User: What chemical problem does this site pose for a binder?

Reply: The target, an N-sulphoglucosamine sulphohydrolase C-terminal domain-containing protein from a Verrucomicrobiota bacterium, offers loops and an adjoining helix where aromatic rings lie among charged and polar groups. A binder has to cover the rings while finding partners for the polar atoms it takes out of water. All structures and binding outcomes here are model predictions, with no experimental measurement behind them.

User: The target sequence is: MEESTRAVVTSDGWKLCLRDQDFNELYNLKGDPIEAHNLYYTGTYDAVIARGRDEIHRWQETTDDHLKI

The starting nanobody is: EVQLQASGGGFVQPGGSLRLSCAASGSLSSLDHVGWFRQAPGKEREFVSAINLRRNDKSYYADSVKGRFTISRDNSKNTVYLQMNSLRAEDTATYYCAPLKNYPTPGRYDYWGQGTQVTVSS

Structure prediction before any mutation:
């Protein structure tokens, strides 16, 4: 596991990667299984991002992970 | 608040080159990341490239442009550049530059501006 990256794949097929002070990524795996199109910064998918961020932060709390993401 | 303005678009033949400019109204040093995006008619806006101004200009590229496009900055001119080489018809789009916002807050995408048109045709 990369020290500065945390990721989740949601049940509805989204992959979200969060990084400490670096570029984040969002992929729609159903329509883009090769992860060619980063959707994190395009402005359309903020609701998906928010749900995925909540999942990652919940994991951080349960595992005592203090990485700021 | 630093405003970013994209310019330098034009008409170019396949295989040609073009350099886009993203000029800042204030100091680039107040920004963490600047990104380039593009949108062709009838398509969603897509990420093209980004530069991390806080981490030694670490650069990122969409797979479709890797090896052909280079992002850079010139602090003395408060400008970020996108050098586009080996241009193809599918690179035809309106190009935008913007500061990257990591948190999903209201208005996160209100900074897109007018963009600059790049047209690649024979």

How do they meet?

Reply: I number each chain sequentially, without an antibody numbering scheme. The nanobody's CDR1, CDR2 and framework gather around target Asp22 and Phe23. Its CDR3 runs past target Tyr40 and Tyr41 to the helix bearing Asp46, Ile49 and Arg53.

User: Starting from that design as the running best, what does glycine in place of Leu100 in CDR3 do?

Reply: It is expected to reduce affinity sharply. The leucine packs against target Phe23 and Tyr41, and without it the model finds no convincing placement for the nanobody. Glycine probably leaves a gap between the rings and loosens the loop.

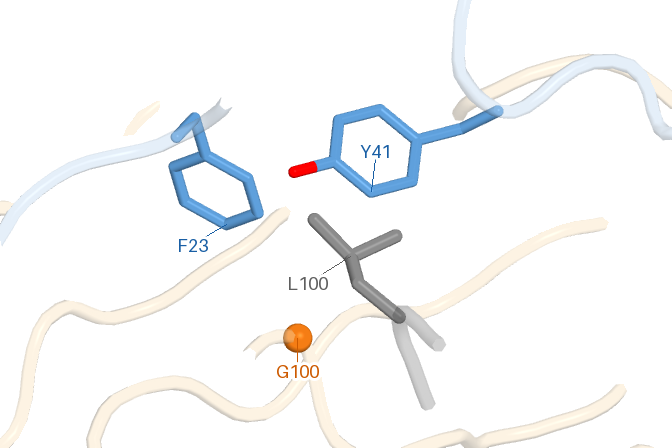
Glycine in place of binder Leu100, near target Phe23 and Tyr41, with the old side chain gray, the new residue orange and the target blue. Throughout, dashed lines are the polar contacts of just the one model drawn; the text counts only contacts that most of the models share.

User: And alanine in place of Asn102, in the same loop?

Reply: That variant is less likely to bind, by the model. The asparagine hydrogen-bonds to target Tyr41, while its backbone bonds to target Tyr40. Alanine's methyl group cannot form hydrogen bonds, which may be why the docking becomes uncertain.

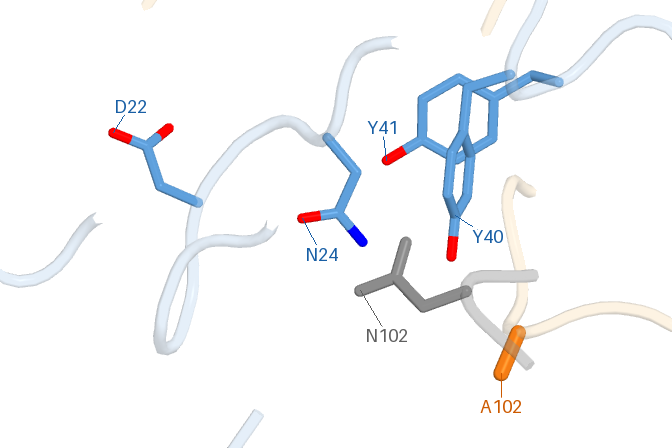
Alanine in place of binder Asn102, near target Asn24, Tyr40 and Tyr41.

User: What about aspartate in place of Asn102?

Reply: Aspartate is expected to enhance affinity, and this variant becomes the running best. Position 102 now hydrogen-bonds to target Asn24 and Tyr40 and packs against the latter, giving up the Tyr41 bond. The carboxylate plausibly accepts hydrogen bonds better while keeping asparagine's size. Binder Tyr103 also gains contact with the target helix, while Pro104 loses some.

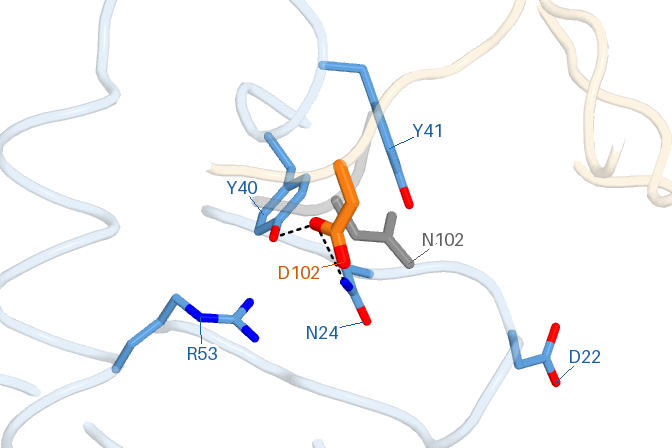
Aspartate in place of binder Asn102, near target Asn24, Tyr40 and Tyr41.

User: How does alanine in place of Tyr109, later in CDR3, fare?

Reply: Predicted affinity falls steeply. The tyrosine rests against target Gly43, and the alanine variant has no reliable binding position. A glycine lets a ring lie close to the backbone, and alanine presumably cannot reach across that space.

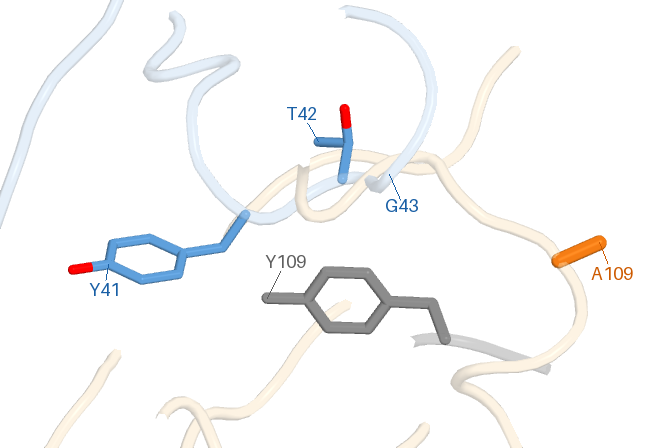
Alanine in place of binder Tyr109, overlaid on the earlier pose beside target Tyr41, Thr42 and Gly43.

User: What about lysine in place of His33 in CDR1, with phenylalanine in place of Leu53 in CDR2?

Reply: The pair is more likely to bind, by the model, and both mutations enter the running best. Where the histidine lies against target Asp22, lysine hydrogen-bonds to that residue's backbone and packs on target Phe23. Its long carbon chain and amine tip seem suited to a ring beside a carbonyl. Binder Asn52 and Arg55 gain bonds to the same loop, though Asp102 loses some contact with target Tyr40. Neither residue at binder position 53 touches the target steadily, but the pairing prevents crediting lysine alone.

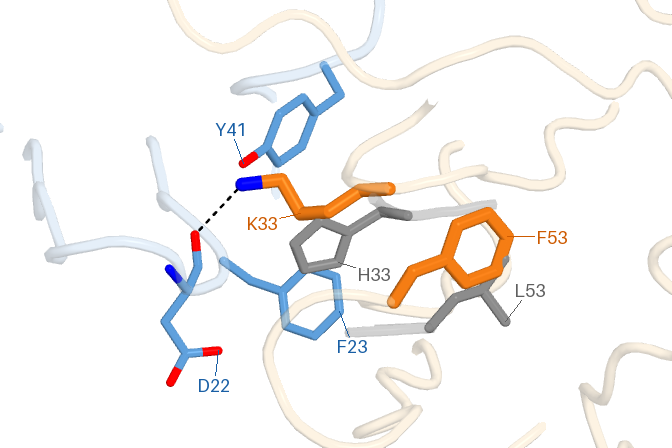
Lysine in place of binder His33 and phenylalanine in place of Leu53, with target Asp22, Phe23 and Tyr41.

User: What happens with leucine in place of Thr105 in CDR3?

Reply: Expected affinity hardly moves, so the threonine stays. Neither side chain makes lasting contact with the target, so the extra hydrophobic surface apparently has nothing to cover.

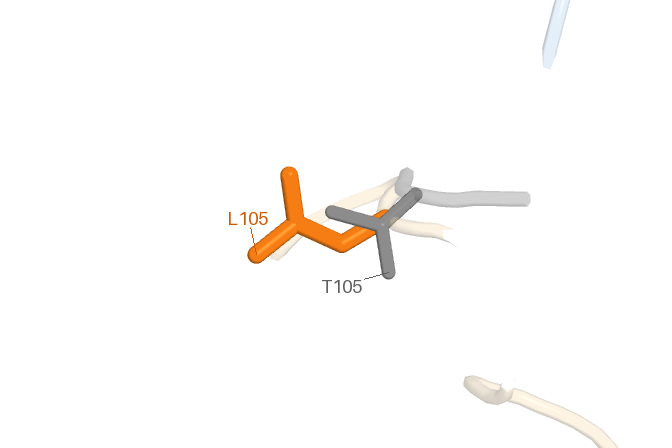
Leucine in place of binder Thr105, with no target residue close enough to draw.

User: And aspartate in place of Lys101 with valine in place of Arg108, both in CDR3?

Reply: Together they are expected to reduce affinity greatly. The lysine only grazes target Tyr40 and Tyr41, but the arginine forms a salt bridge with target Asp46 and bonds to the Tyr40 backbone. Valine can do neither, and the model cannot settle on a complex. Losing arginine is a plausible cause, though the charge reversal at 101 may contribute.

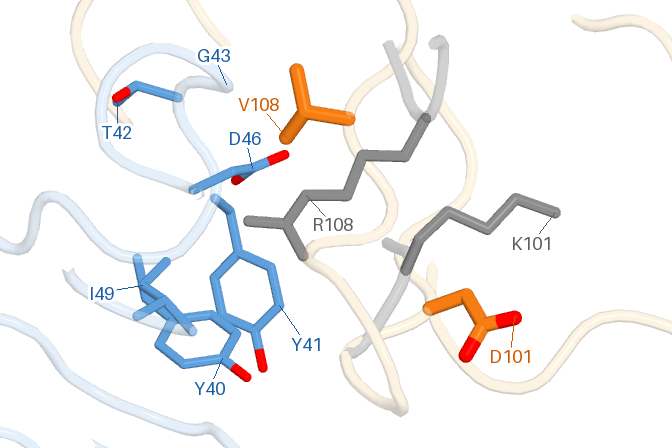
Aspartate in place of binder Lys101 and valine in place of Arg108, overlaid on the earlier pose near target Tyr40, Tyr41 and Asp46.

User: What about aspartate in place of Leu100 with glutamate in place of Asp102?

Reply: The model makes this variant far less likely to bind, and gives it no dependable pose. A charge replaces the leucine against target Phe23 and Tyr41, where shedding water would be costly. Glutamate lengthens a residue already bonded to target Asn24, Tyr40 and Tyr41. Either mutation could be responsible.

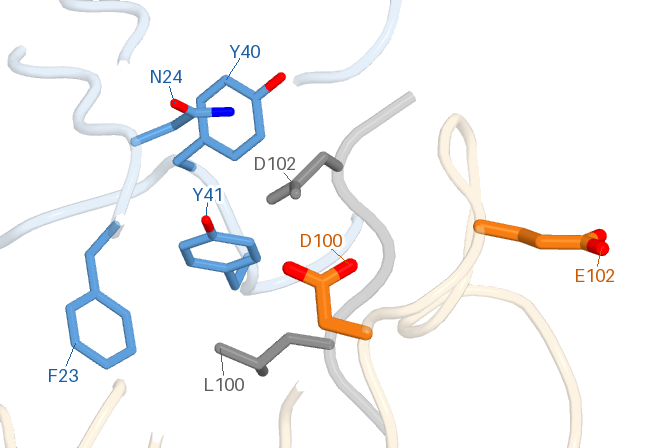
Aspartate in place of binder Leu100 and glutamate in place of Asp102, overlaid on the earlier pose near target Phe23, Asn24, Tyr40 and Tyr41.

User: Does asparagine in place of Ser59 in CDR2 matter?

Reply: Binding is predicted to be about the same, and serine is kept. Both small polar residues merely brush target Phe23.

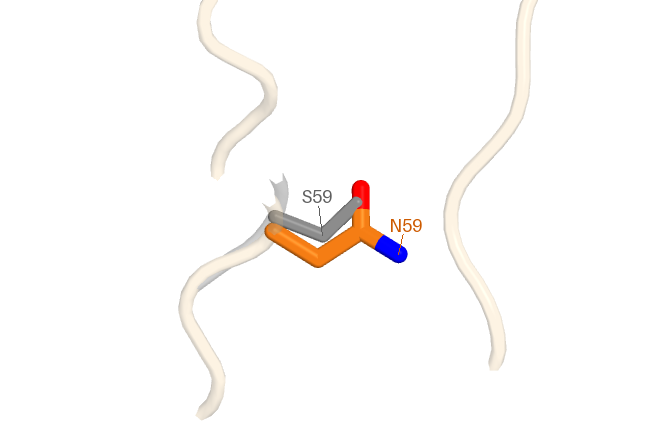
Asparagine in place of binder Ser59, with no target residue near enough to show.

User: How about tyrosine in place of Asp102?

Reply: A large loss of affinity is expected. Aspartate's hydrogen bonds to target Asn24 and Tyr41 give way to an uncertain docking. Tyrosine can hydrogen-bond too, but its hydroxyl sits beyond a bulky ring, probably too far out for these partners.

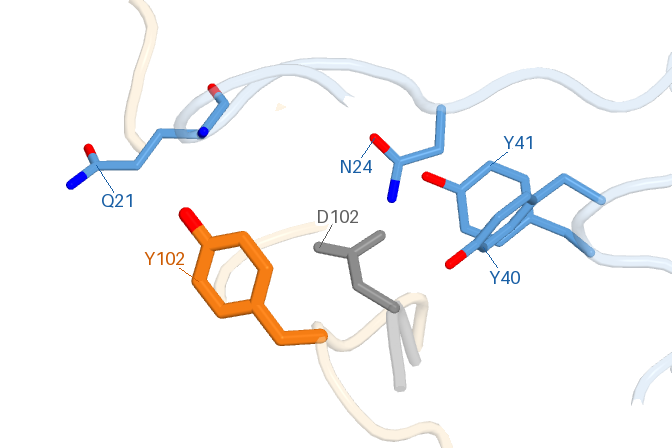
Tyrosine in place of binder Asp102, overlaid on the earlier pose near target Asn24, Tyr40 and Tyr41.

User: And leucine in place of Ile51 in CDR2?

Reply: The predicted affinity is essentially unchanged, so isoleucine remains. The two are similar in size and greasiness, and each has only glancing contact with target Phe23.

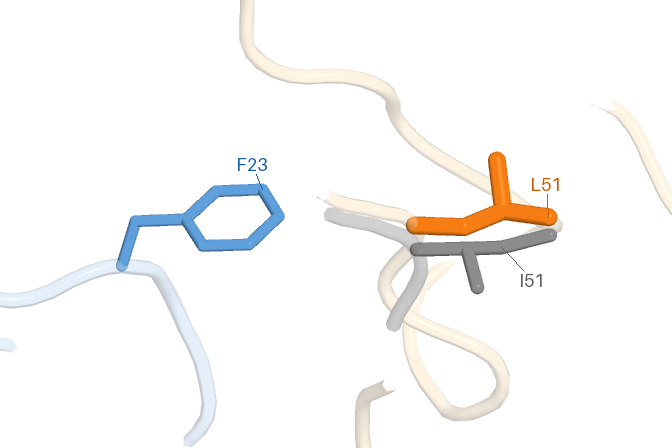
Leucine in place of binder Ile51, near target Phe23.

User: What comes of asparagine in place of Leu100 with tyrosine in place of Pro104?

Reply: This combination is much less likely to bind, by the model. Leucine's packing on target Phe23 and Tyr41 and proline's on target Asp46, Ile49, Ala50 and Arg53 are both at stake, and no trustworthy pose emerges. A polar amide may suit the rings poorly, and tyrosine may crowd the helix, but their effects cannot be separated.

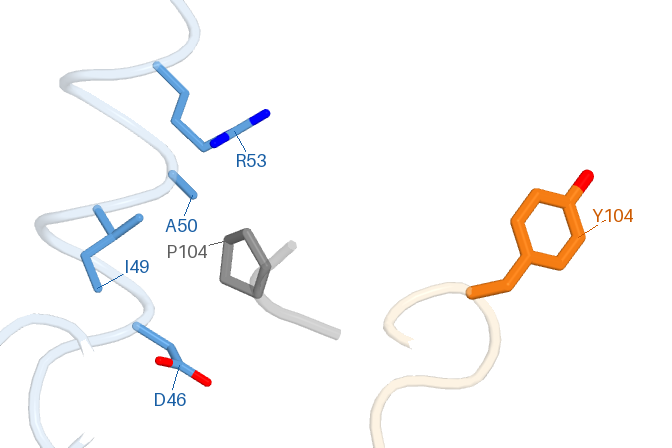
Tyrosine in place of binder Pro104, overlaid on the earlier pose beside target Asp46, Ile49, Ala50 and Arg53.

User: What does serine in place of Asp102 do?

Reply: It is expected to reduce affinity markedly. Serine holds none of aspartate's bonds to target Asn24, Tyr40 and Tyr41. Binder Lys33 also loses its backbone partner, and Pro104 part of its helix contact. Polarity alone seems insufficient: serine is probably too short.

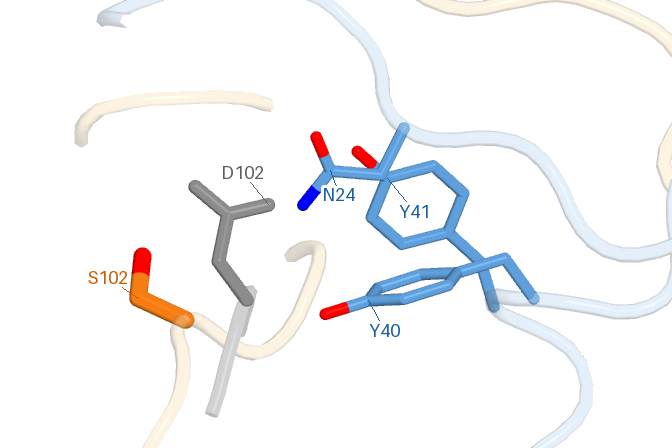
Serine in place of binder Asp102, near target Asn24, Tyr40 and Tyr41.

User: And methionine in place of Lys33?

Reply: By the model, binding becomes far less likely. Methionine packs against target Asp22 and Phe23 but cannot make lysine's hydrogen bond to the Asp22 backbone. The nanobody shifts, and its framework Phe47 leaves target Asn38 and Tyr41 for Phe23. This suggests that the amine helps hold the alignment.

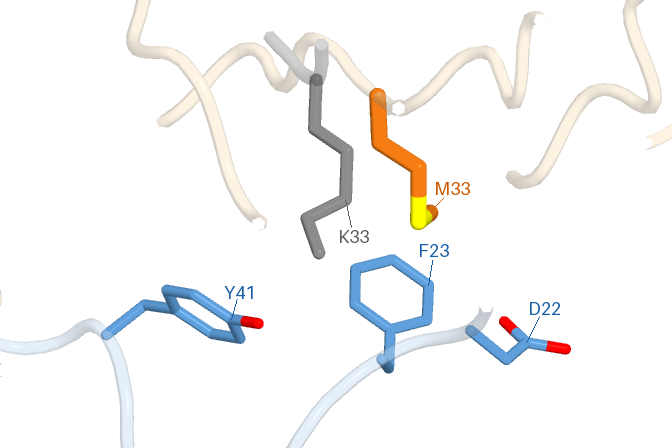
Methionine in place of binder Lys33, near target Asp22, Phe23 and Tyr41.

User: What about histidine in place of Arg55 in CDR2?

Reply: Little change in affinity is expected, and arginine stays. Arginine bonds to the backbones of target Asp20 and Gln21, while histidine keeps only the Gln21 bond. Binder Asp102 also loses its bond to target Asn24. Those lost contacts appear dispensable.

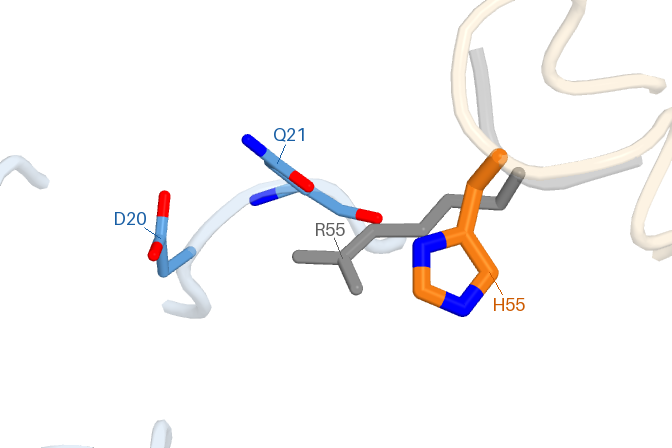
Histidine in place of binder Arg55, near target Asp20 and Gln21.

User: How does tyrosine in place of the binder's Ala50, in CDR2, fare?

Reply: Predicted affinity drops a long way. Alanine packs on target Phe23, and tyrosine reaches Tyr41 as well, but binder Phe47 loses Tyr41 and Lys58 stops packing on target Asp22. Despite some new contacts elsewhere, the ring may be displacing neighbours that fit better.

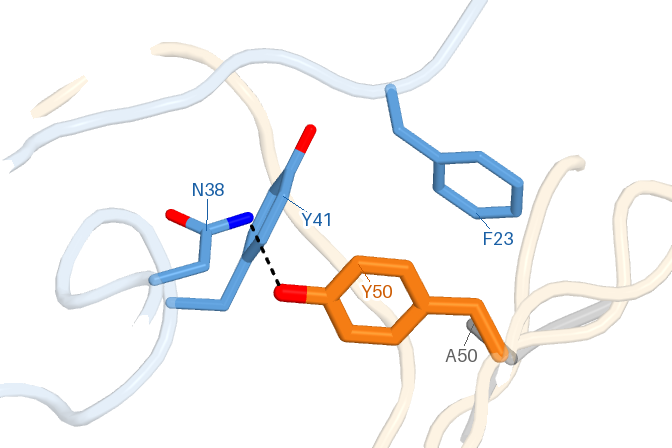
Tyrosine in place of binder Ala50, near target Phe23, Asn38 and Tyr41.

User: And valine in place of Tyr103 in CDR3?

Reply: This mutation is expected to enhance affinity and joins the running best. Tyrosine packs against target Arg53, which valine scarcely reaches, while framework Arg45 of the binder gains a bond to the target's Thr42 backbone. The local contacts do not explain the gain; perhaps a smaller residue lets the nanobody seat better.

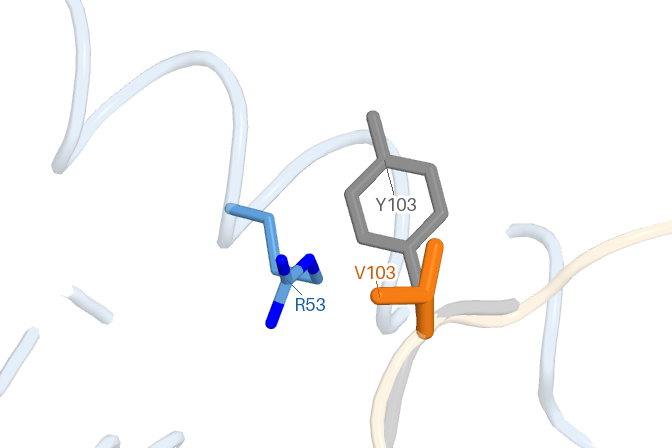
Valine in place of binder Tyr103, near target Arg53.

User: What about alanine in place of Pro104 with valine in place of Thr105?

Reply: The variant is less likely to bind, by the model. Proline's packing along the target helix disappears, as do threonine's faint touch on target Asp46 and binder Arg45's bond to target Thr42. Losing the compact, rigid proline is the likelier cause, since position 105 tolerates leucine, though the pair leaves that unproven.

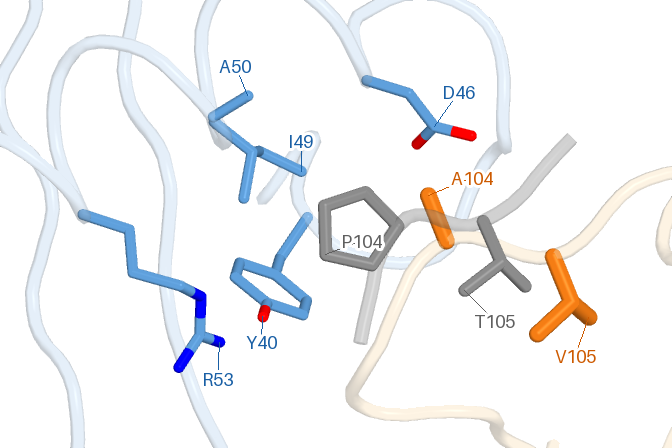
Alanine in place of binder Pro104 and valine in place of Thr105, near target Asp46, Ile49, Ala50 and Arg53.

User: And tryptophan in place of Asp102?

Reply: Tryptophan is expected to reduce affinity severely. Aspartate bonds to target Tyr41 and, through its backbone, Tyr40, whereas this variant cannot be placed with confidence. As with tyrosine, a large ring probably overfills the spot.

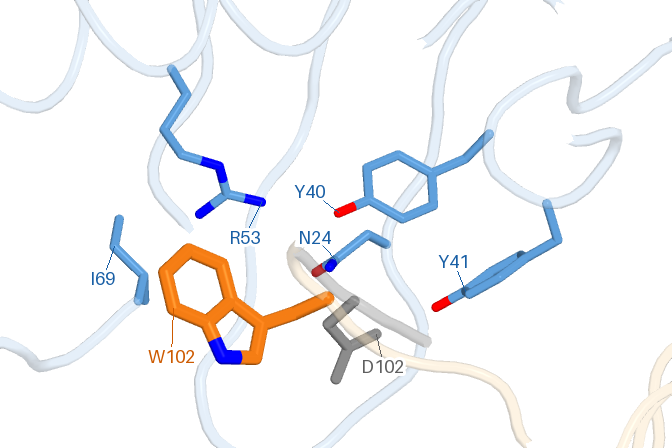
Tryptophan in place of binder Asp102, near target Asn24, Tyr40 and Tyr41.

User: Which design is best overall?

Reply: The one carrying Lys33, Phe53, Asp102 and Val103. It is predicted to be far more likely to bind than the start, although the model has only moderate confidence in its interface.

Its sequence is: EVQLQASGGGFVQPGGSLRLSCAASGSLSSLDKVGWFRQAPGKEREFVSAINFRRNDKSYYADSVKGRFTISRDNSKNTVYLQMNSLRAEDTATYYCAPLKDVPTPGRYDYWGQGTQVTVSS

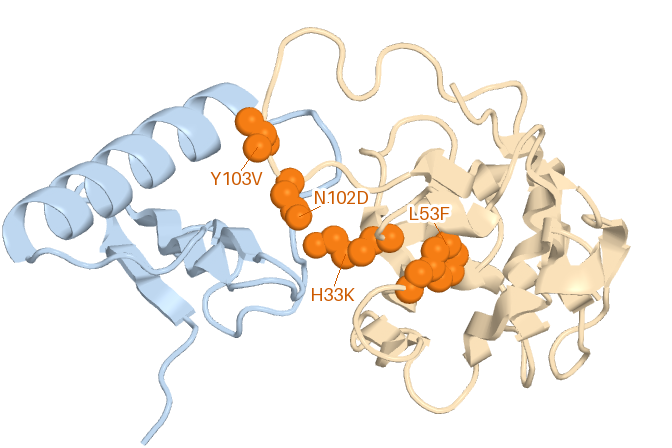
The whole final complex, with the target pale blue, the binder pale orange and side chains that differ from the start as orange spheres.

User: So what does this target want from a binder?

Reply: The predictions favor hydrophobic cover for target Phe23 and Tyr41, supplied by binder Leu100 and Tyr109, with a small residue at binder position 50. Beside that patch they favor well-placed polar groups: binder Lys33 for the target's Asp22 backbone, and Asp102 for its Tyr40 and Tyr41. Toward the target helix, they favor valine over tyrosine at 103 and, judging from paired mutations, keeping Pro104 for packing and Arg108 for target Asp46.

Binder positions 51, 55, 59 and 105 tolerate the substitutions tried. The predictions argue against stripping the side chain from binder position 100 or 109, removing the amine at 33, adding a ring at 50, or making 102 either smaller or aromatic.